Side-chain replacements in a nanobody against an Enterobacteriaceae prophage protein

Target prophage protein: MHNKTTPNAAAAALTTLMHALIDIECTAELAQGEEQKDRTQFALECIRYIATRSLNDAKNILVADCENGGGYA

Starting nanobody (VHH): EVQLVESGGGLVQPGGSLRLSCAASGFTFSLSVFSWVRQAPGKGLEWIGVIWLLGGAEYNPSLKSLVTISRDNSKNTLYLQMNSLRAEDTATYYCARVRRGRGPRENGPYDIWGQGTTVTVSS

Backbone model:
Amino acid sequence: MHNKTTPNAAAAALTTLMHALIDIECTAELAQGEEQKDRTQFALECIRYIATRSLNDAKNILVADCENGGGYA
Amino acid sequence: EVQLVESGGGLVQPGGSLRLSCAASGFTFSLSVFSWVRQAPGKGLEWIGVIWLLGGAEYNPSLKSLVTISRDNSKNTLYLQMNSLRAEDTATYYCARVRRGRGPRENGPYDIWGQGTTVTVSS
Repeated sequence: MHNKTTPNAAAAALTTLMHALIDIECTAELAQGEEQKDRTQFALECIRYIATRSLNDAKNILVADCENGGGYA
Repeated sequence: EVQLVESGGGLVQPGGSLRLSCAASGFTFSLSVFSWVRQAPGKGLEWIGVIWLLGGAEYNPSLKSLVTISRDNSKNTLYLQMNSLRAEDTATYYCARVRRGRGPRENGPYDIWGQGTTVTVSS
């Protein structure tokens, strides 16, 4: 059995990561203005925080599902 | 139809407070990133701030002490709280959806704009 994650947990983890990628994409869009050079460093720090948090949240969803046997779903 | 509609503008005295709303329809609000932007009479566009899906907002440092952006995904509504208003805050206020993906950048980073709501700060 290659994947012990239930469909509900996998979907929740994927949704978390999709939301983070959307926030990262939009952060990059806003940072590309030449007249907003201060924004580039701040955007990179925001991207790092978003990525770190979202990866941890997705991991916690997947770990919790394995420990609970996927619940009643 | 994809729409953003601002409301809540009006006349306010210096030092006063005002909350603007931006109602969204025709697209998935909870998957969208938004900014507030304003334009004072005779001036260019000034970015106020942005709010993300994961929560939190970031602000123009010049305006950070005056404004708070929030969102309510259950109502498909974005908010701008403004406090300690001054005459220089007189402007038309717009909400805008941040573009996703690559495309022509002729009009900046936004692909949907509201019509704007006017705030006048005057005695």

The site was largely helical. Binder V33, V50, V98, P109 and Y110 covered a nonpolar patch at target C26 and L30. The CDR2 backbone hydrogen-bonded to target D23, and CDR3 arginines paired with target E25 and E29. Numbering is sequential along each chain, not an antibody scheme. All structures and effects here were computed, and none was measured. Each step replaced binder residues in the incumbent, the best design so far.

Step 1 was E58->Y, in CDR2, where the glutamate lay against target F42. Computed binding went up sharply, and the variant became the incumbent. The tyrosine kept F42, reached target C46 and hydrogen-bonded to target E45. A ring probably suited this surface better than a negative charge near E45.

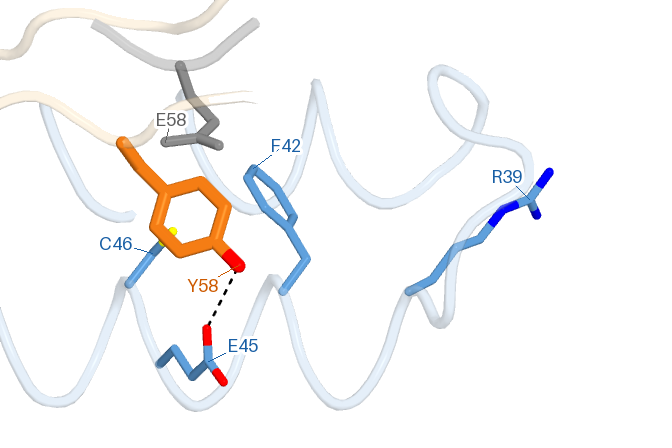
E58->Y beside target R39, F42, E45 and C46, with the old side chain gray, the new one orange and target residues blue. Throughout, dashed lines are the polar contacts of just the one model drawn; some don't hold up in repeat predictions, and the text doesn't count them.

Step 2 tried W52->F/Y58->E. The CDR2 tryptophan touched target D23, C46, Y49 and I50 and hydrogen-bonded to T27; the tyrosine held F42, C46 and E45. The pair was predicted to be deleterious. F52 retained only D23, and E58 lacked the bond to E45. Undoing the previous gain could have explained the decline by itself.

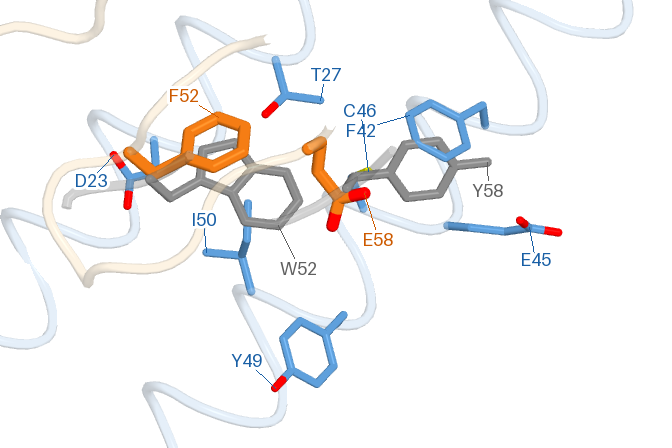
W52->F/Y58->E among target D23, T27, F42, E45, C46, Y49 and I50.

Step 3 made L54->S/G56->T in CDR2. The leucine rested on target I50, its backbone bonded to D23 and R53, while the glycine grazed Y49. Computed binding fell steeply, and the nanobody could not be placed reliably. A branched threonine may have strained the loop, though neither replacement was tested alone.

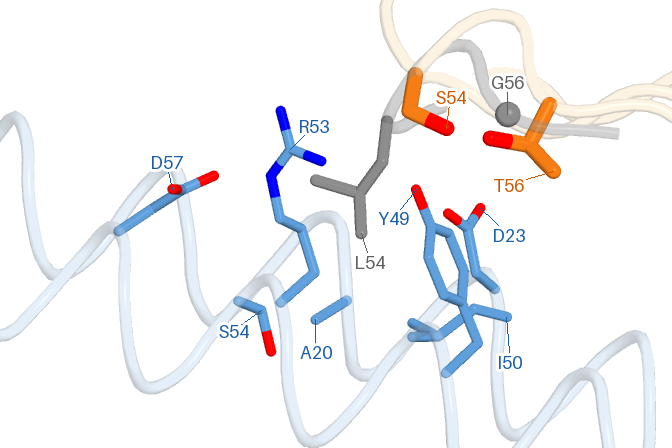
L54->S/G56->T near target D23, Y49, I50 and R53.

In step 4, R100->S replaced a CDR3 arginine that lay along target I22, E25 and C26 and formed a salt bridge with E25. The prediction was strongly deleterious, with no dependable binding pose. Serine was probably too short to cover this stretch of helix.

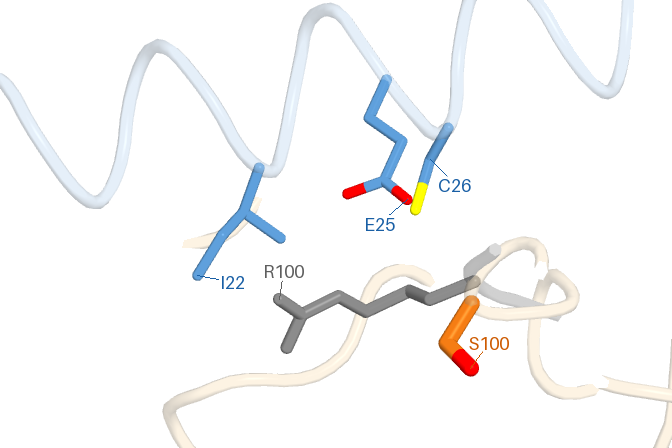
R100->S overlaid on the incumbent's pose, with target I22, E25 and C26.

Step 5 was V98->L/R100->K. The CDR3 valine sat against target C26, E29 and L30, and the arginine against I22, E25 and C26. Computed binding dropped markedly, leaving the complex's arrangement uncertain. Keeping the positive charge was not enough; leucine may have crowded the helix, or lysine may have fitted poorly.

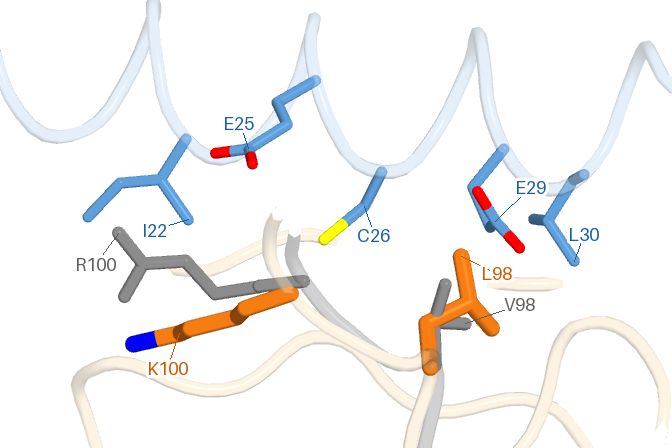
V98->L/R100->K overlaid on the incumbent's pose, with target I22, E25, C26, E29 and L30.

Step 6, V33->I/W52->Y, changed a CDR1 valine touching target C26 and the tryptophan spanning target D23, T27, C46, Y49 and I50. It was predicted to be highly deleterious. No trustworthy pose emerged, so extra bulk at 33 and a misplaced hydroxyl at 52 remained guesses.

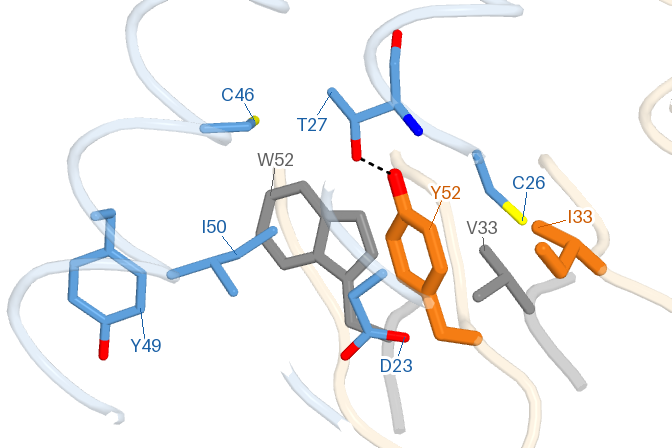
V33->I/W52->Y with target D23, C26, T27, C46, Y49 and I50.

Step 7 introduced Y110->K in CDR3, where the ring leaned on target L30. Computed binding went far down, and the model settled on no clear pose. A flexible, charged side chain was presumably poor cover for leucine.

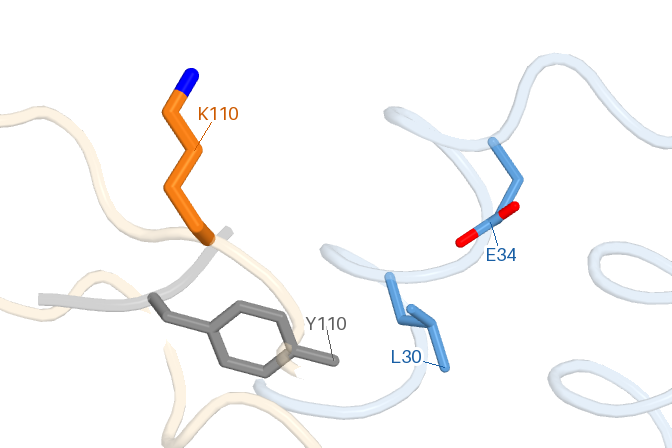
Y110->K near target L30 and E34.

Step 8 combined L54->Y/Y58->H. The leucine contacted target I50 and, through its backbone, D23 and R53; the tyrosine contacted F42, E45 and C46. The predicted effect was severely deleterious, and no reliable contacts could be read. Crowding at 54 or a shorter reach at 58 could have been responsible.

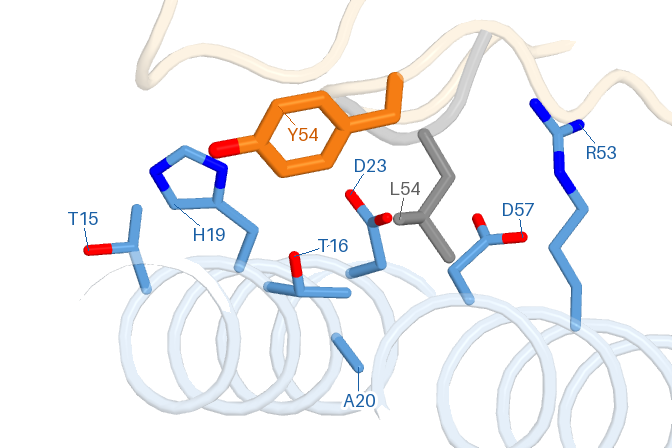
L54->Y overlaid on the incumbent's pose, near target H19, A20, D23 and R53.

Step 9 was L31->H/W52->I. The CDR1 leucine touched target H19, and the tryptophan still spanned D23, T27, C46, Y49 and I50. Computed binding went down. H31 only brushed target M18, H19 and I22, while I52 kept just D23 and I50. Losing the broad aromatic face was a plausible cause, though not an isolated one.

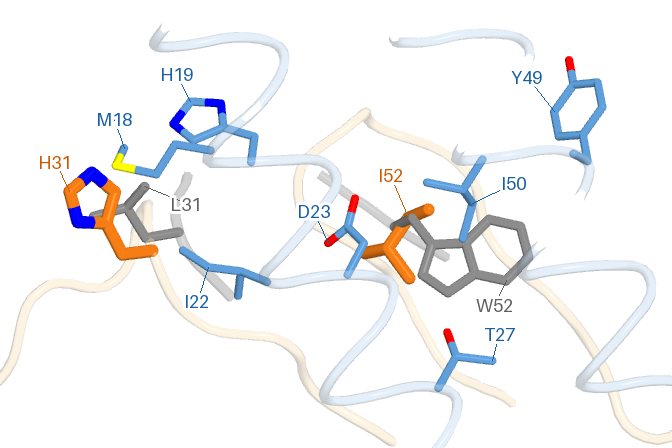
L31->H/W52->I with target M18, H19, I22, D23, T27, Y49 and I50.

Step 10 paired W52->F/L54->S, replacing the tryptophan bonded to target T27 and the leucine that shared target I50 with it. The result was predicted to be neutral, and the incumbent stayed. F52 met target D23, T27, C46 and I50, S54 skimmed D23 and R53, and binder R105 gained a hydrogen bond to target Q32. Both replacements were tolerable in this combination, which cast more suspicion on their partners in steps 2 and 3.

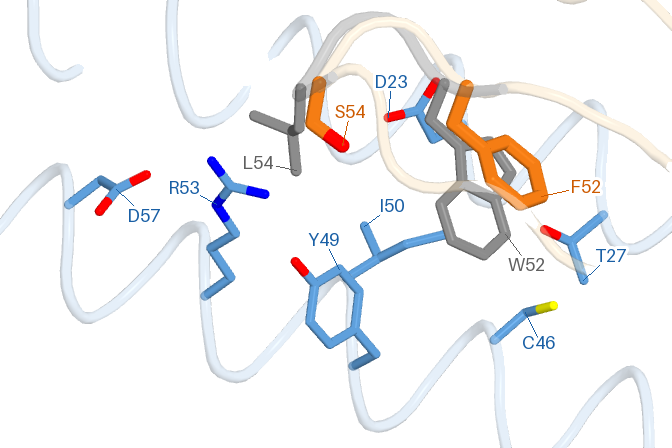
W52->F/L54->S among target D23, T27, C46, I50 and R53.

Step 11, Y110->N, returned to the tyrosine on target L30. Computed binding declined steeply. The asparagine made no lasting target contact, and the pose shifted. Together with the lysine result, this suggested that the ring's nonpolar surface helped seat CDR3.

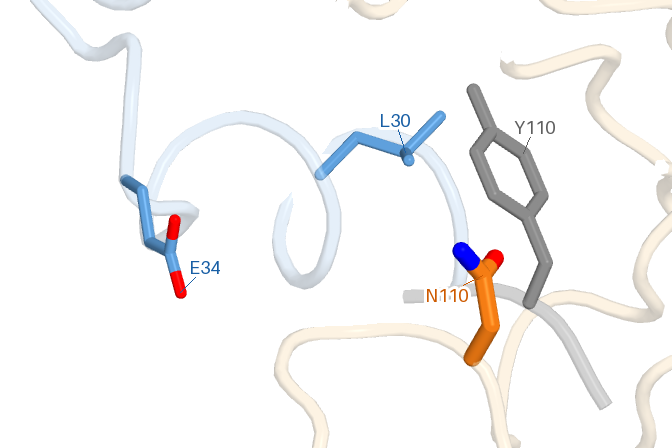
Y110->N beside target L30 and E34.

Step 12 tried L53->F/R100->Q. The CDR2 leucine nestled against target H19, I22 and D23, with a backbone bond to D23; the arginine covered I22 and C26 and paired with E25. This was predicted to be strongly deleterious, and the pose was unresolved. Phenylalanine might have been too bulky, but the two effects could not be separated here.

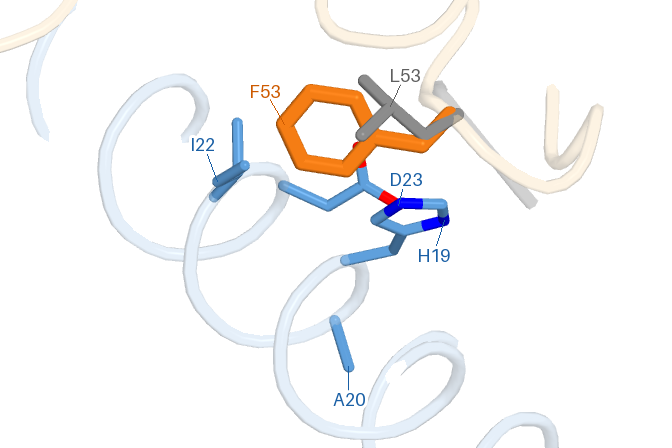
L53->F overlaid on the incumbent's pose, with target H19, A20, I22 and D23.

Step 13 made W52->F/G56->W. The old tryptophan contacted target D23, T27, C46, Y49 and I50, whereas the glycine hardly reached Y49. The pair was predicted to be strongly beneficial and joined Y58 in the incumbent. F52 kept D23, C46 and I50, and W56 lay against C46 and Y49. Binder V50 also gained target F42, and binder L54 settled against target R53. The smaller ring at 52 may have made room for the new indole to cover this nonpolar face.

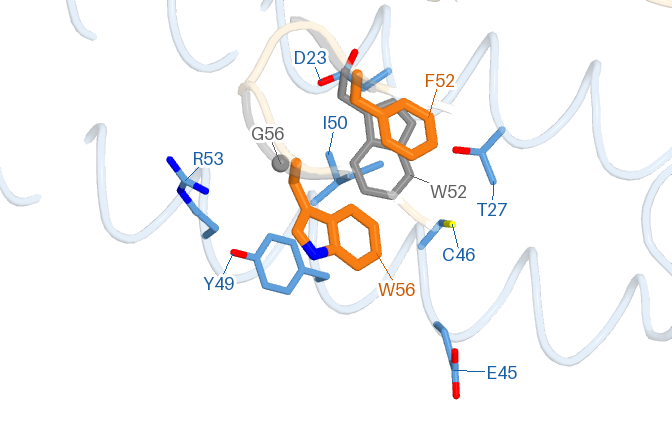
W52->F/G56->W among target D23, T27, C46, Y49, I50 and R53.

Step 14, W56->I, changed only that indole on target C46 and Y49. Computed binding fell sharply. Isoleucine kept Y49 but lost C46, and binder Y58 lost its hydrogen bond to target E45. The broad ring therefore appeared important to the preceding gain, perhaps also by steadying Y58.

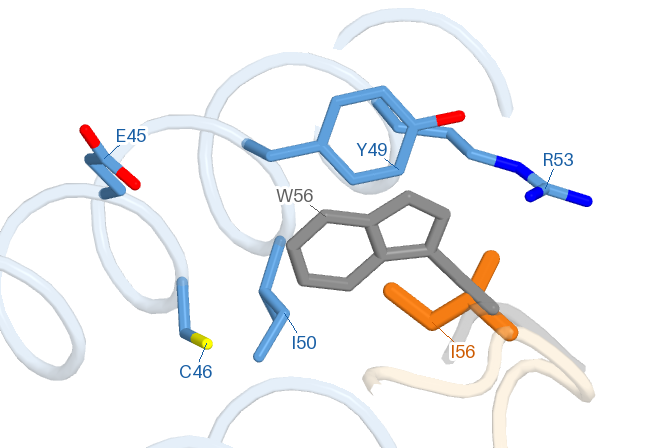
W56->I near target E45, C46, Y49, I50 and R53.

Step 15 was L31->I, at the CDR1 contact with target H19. Computed binding held about level, and leucine was retained. Isoleucine made only glancing contact with target H19 and I22, suggesting that close packing here mattered little.

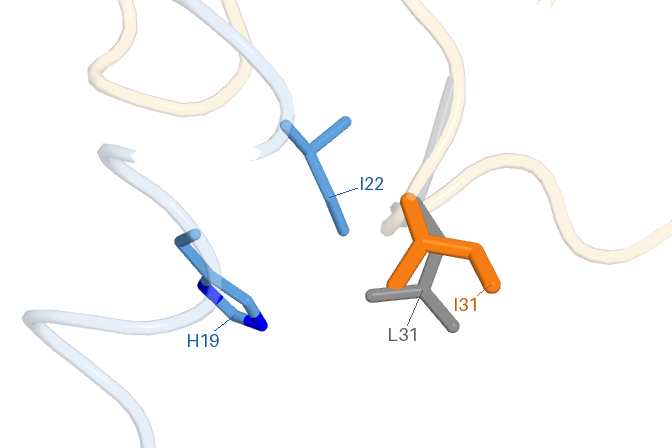
L31->I beside target H19 and I22.

In step 16, P109->N replaced a CDR3 proline resting on target E29 and L30. Predicted to be neutral, it was not carried forward. Asparagine preserved both contacts and added a hydrogen bond to target E35, whose value may have been offset by lost rigidity or the cost of shedding water.

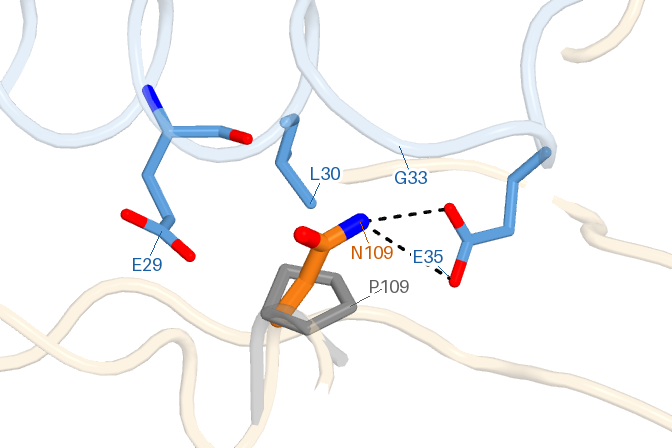
P109->N with target E29, L30, G33 and E35.

Step 17 tested R100->Q alone, where the arginine touched target I22 and C26 and paired with E25. Computed binding was essentially unchanged, and arginine stayed. Glutamine kept only C26, so the salt bridge seemed dispensable in this design, and L53->F became the likelier culprit in step 12. Glutamine may have supplied reach that serine lacked, although the remodelled CDR2 could also have made position 100 more forgiving.

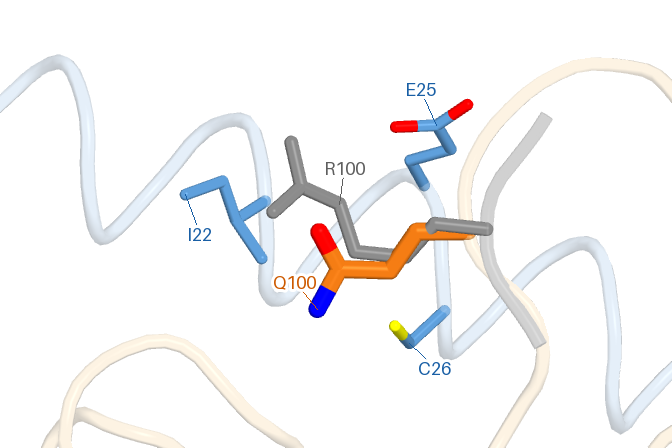
R100->Q beside target I22, E25 and C26.

Step 18, R99->K, replaced a CDR3 arginine that lay against target E29 and formed a salt bridge with it. The replacement was predicted to be neutral and was not kept. Lysine maintained the contact without the bridge, which apparently contributed little.

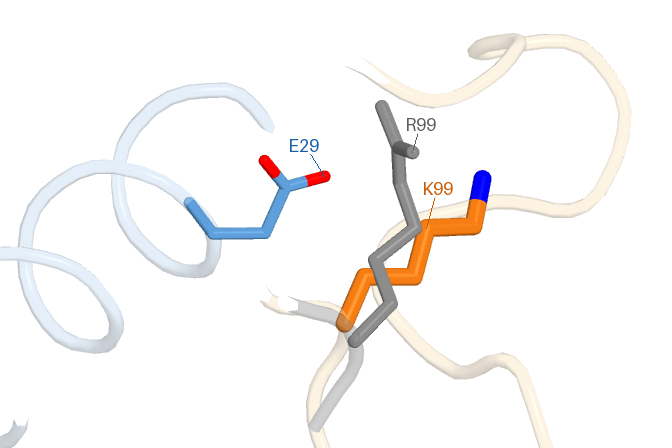
R99->K beside target E29.

The best design overall was the incumbent from step 13, carrying W52->F/G56->W/E58->Y. Its computed binding was far above that of the start, and its interface was modelled with confidence.

Final nanobody: EVQLVESGGGLVQPGGSLRLSCAASGFTFSLSVFSWVRQAPGKGLEWIGVIFLLGWAYYNPSLKSLVTISRDNSKNTLYLQMNSLRAEDTATYYCARVRRGRGPRENGPYDIWGQGTTVTVSS

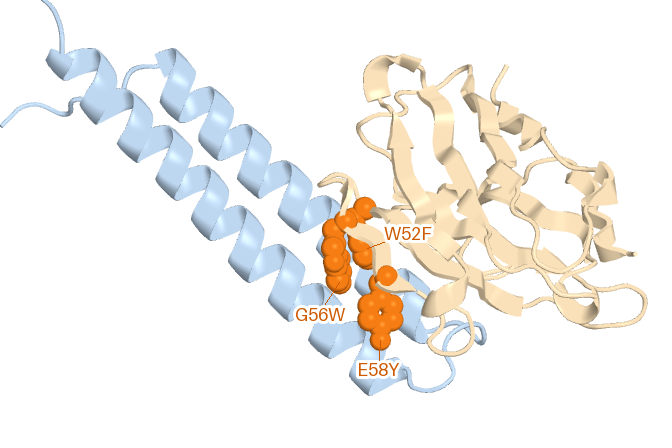
The final complex, with the target pale blue, the binder pale orange and side chains differing from the start as orange spheres.

The predictions favored an aromatic CDR2 over target F42, C46, Y49 and I50: phenylalanine at binder position 52 together with tryptophan at 56, and tyrosine at 58 hydrogen-bonding to target E45. They also favored keeping binder Y110 on target L30. The best design retained compact nonpolar residues at 33, 53 and 98, where larger ones fared badly, though only in paired replacements. It also kept the backbone bonds from 53 and 54 to target D23.

At binder position 100, the predictions supported arginine or, in the final background, glutamine. Positions 31, 99 and 109 each tolerated a replacement, and single salt bridges or an added hydrogen bond from CDR3 made little predicted difference. The choices to avoid were glutamate at 58, isoleucine and possibly threonine at 56, serine at 100, and lysine or asparagine in place of the ring at 110.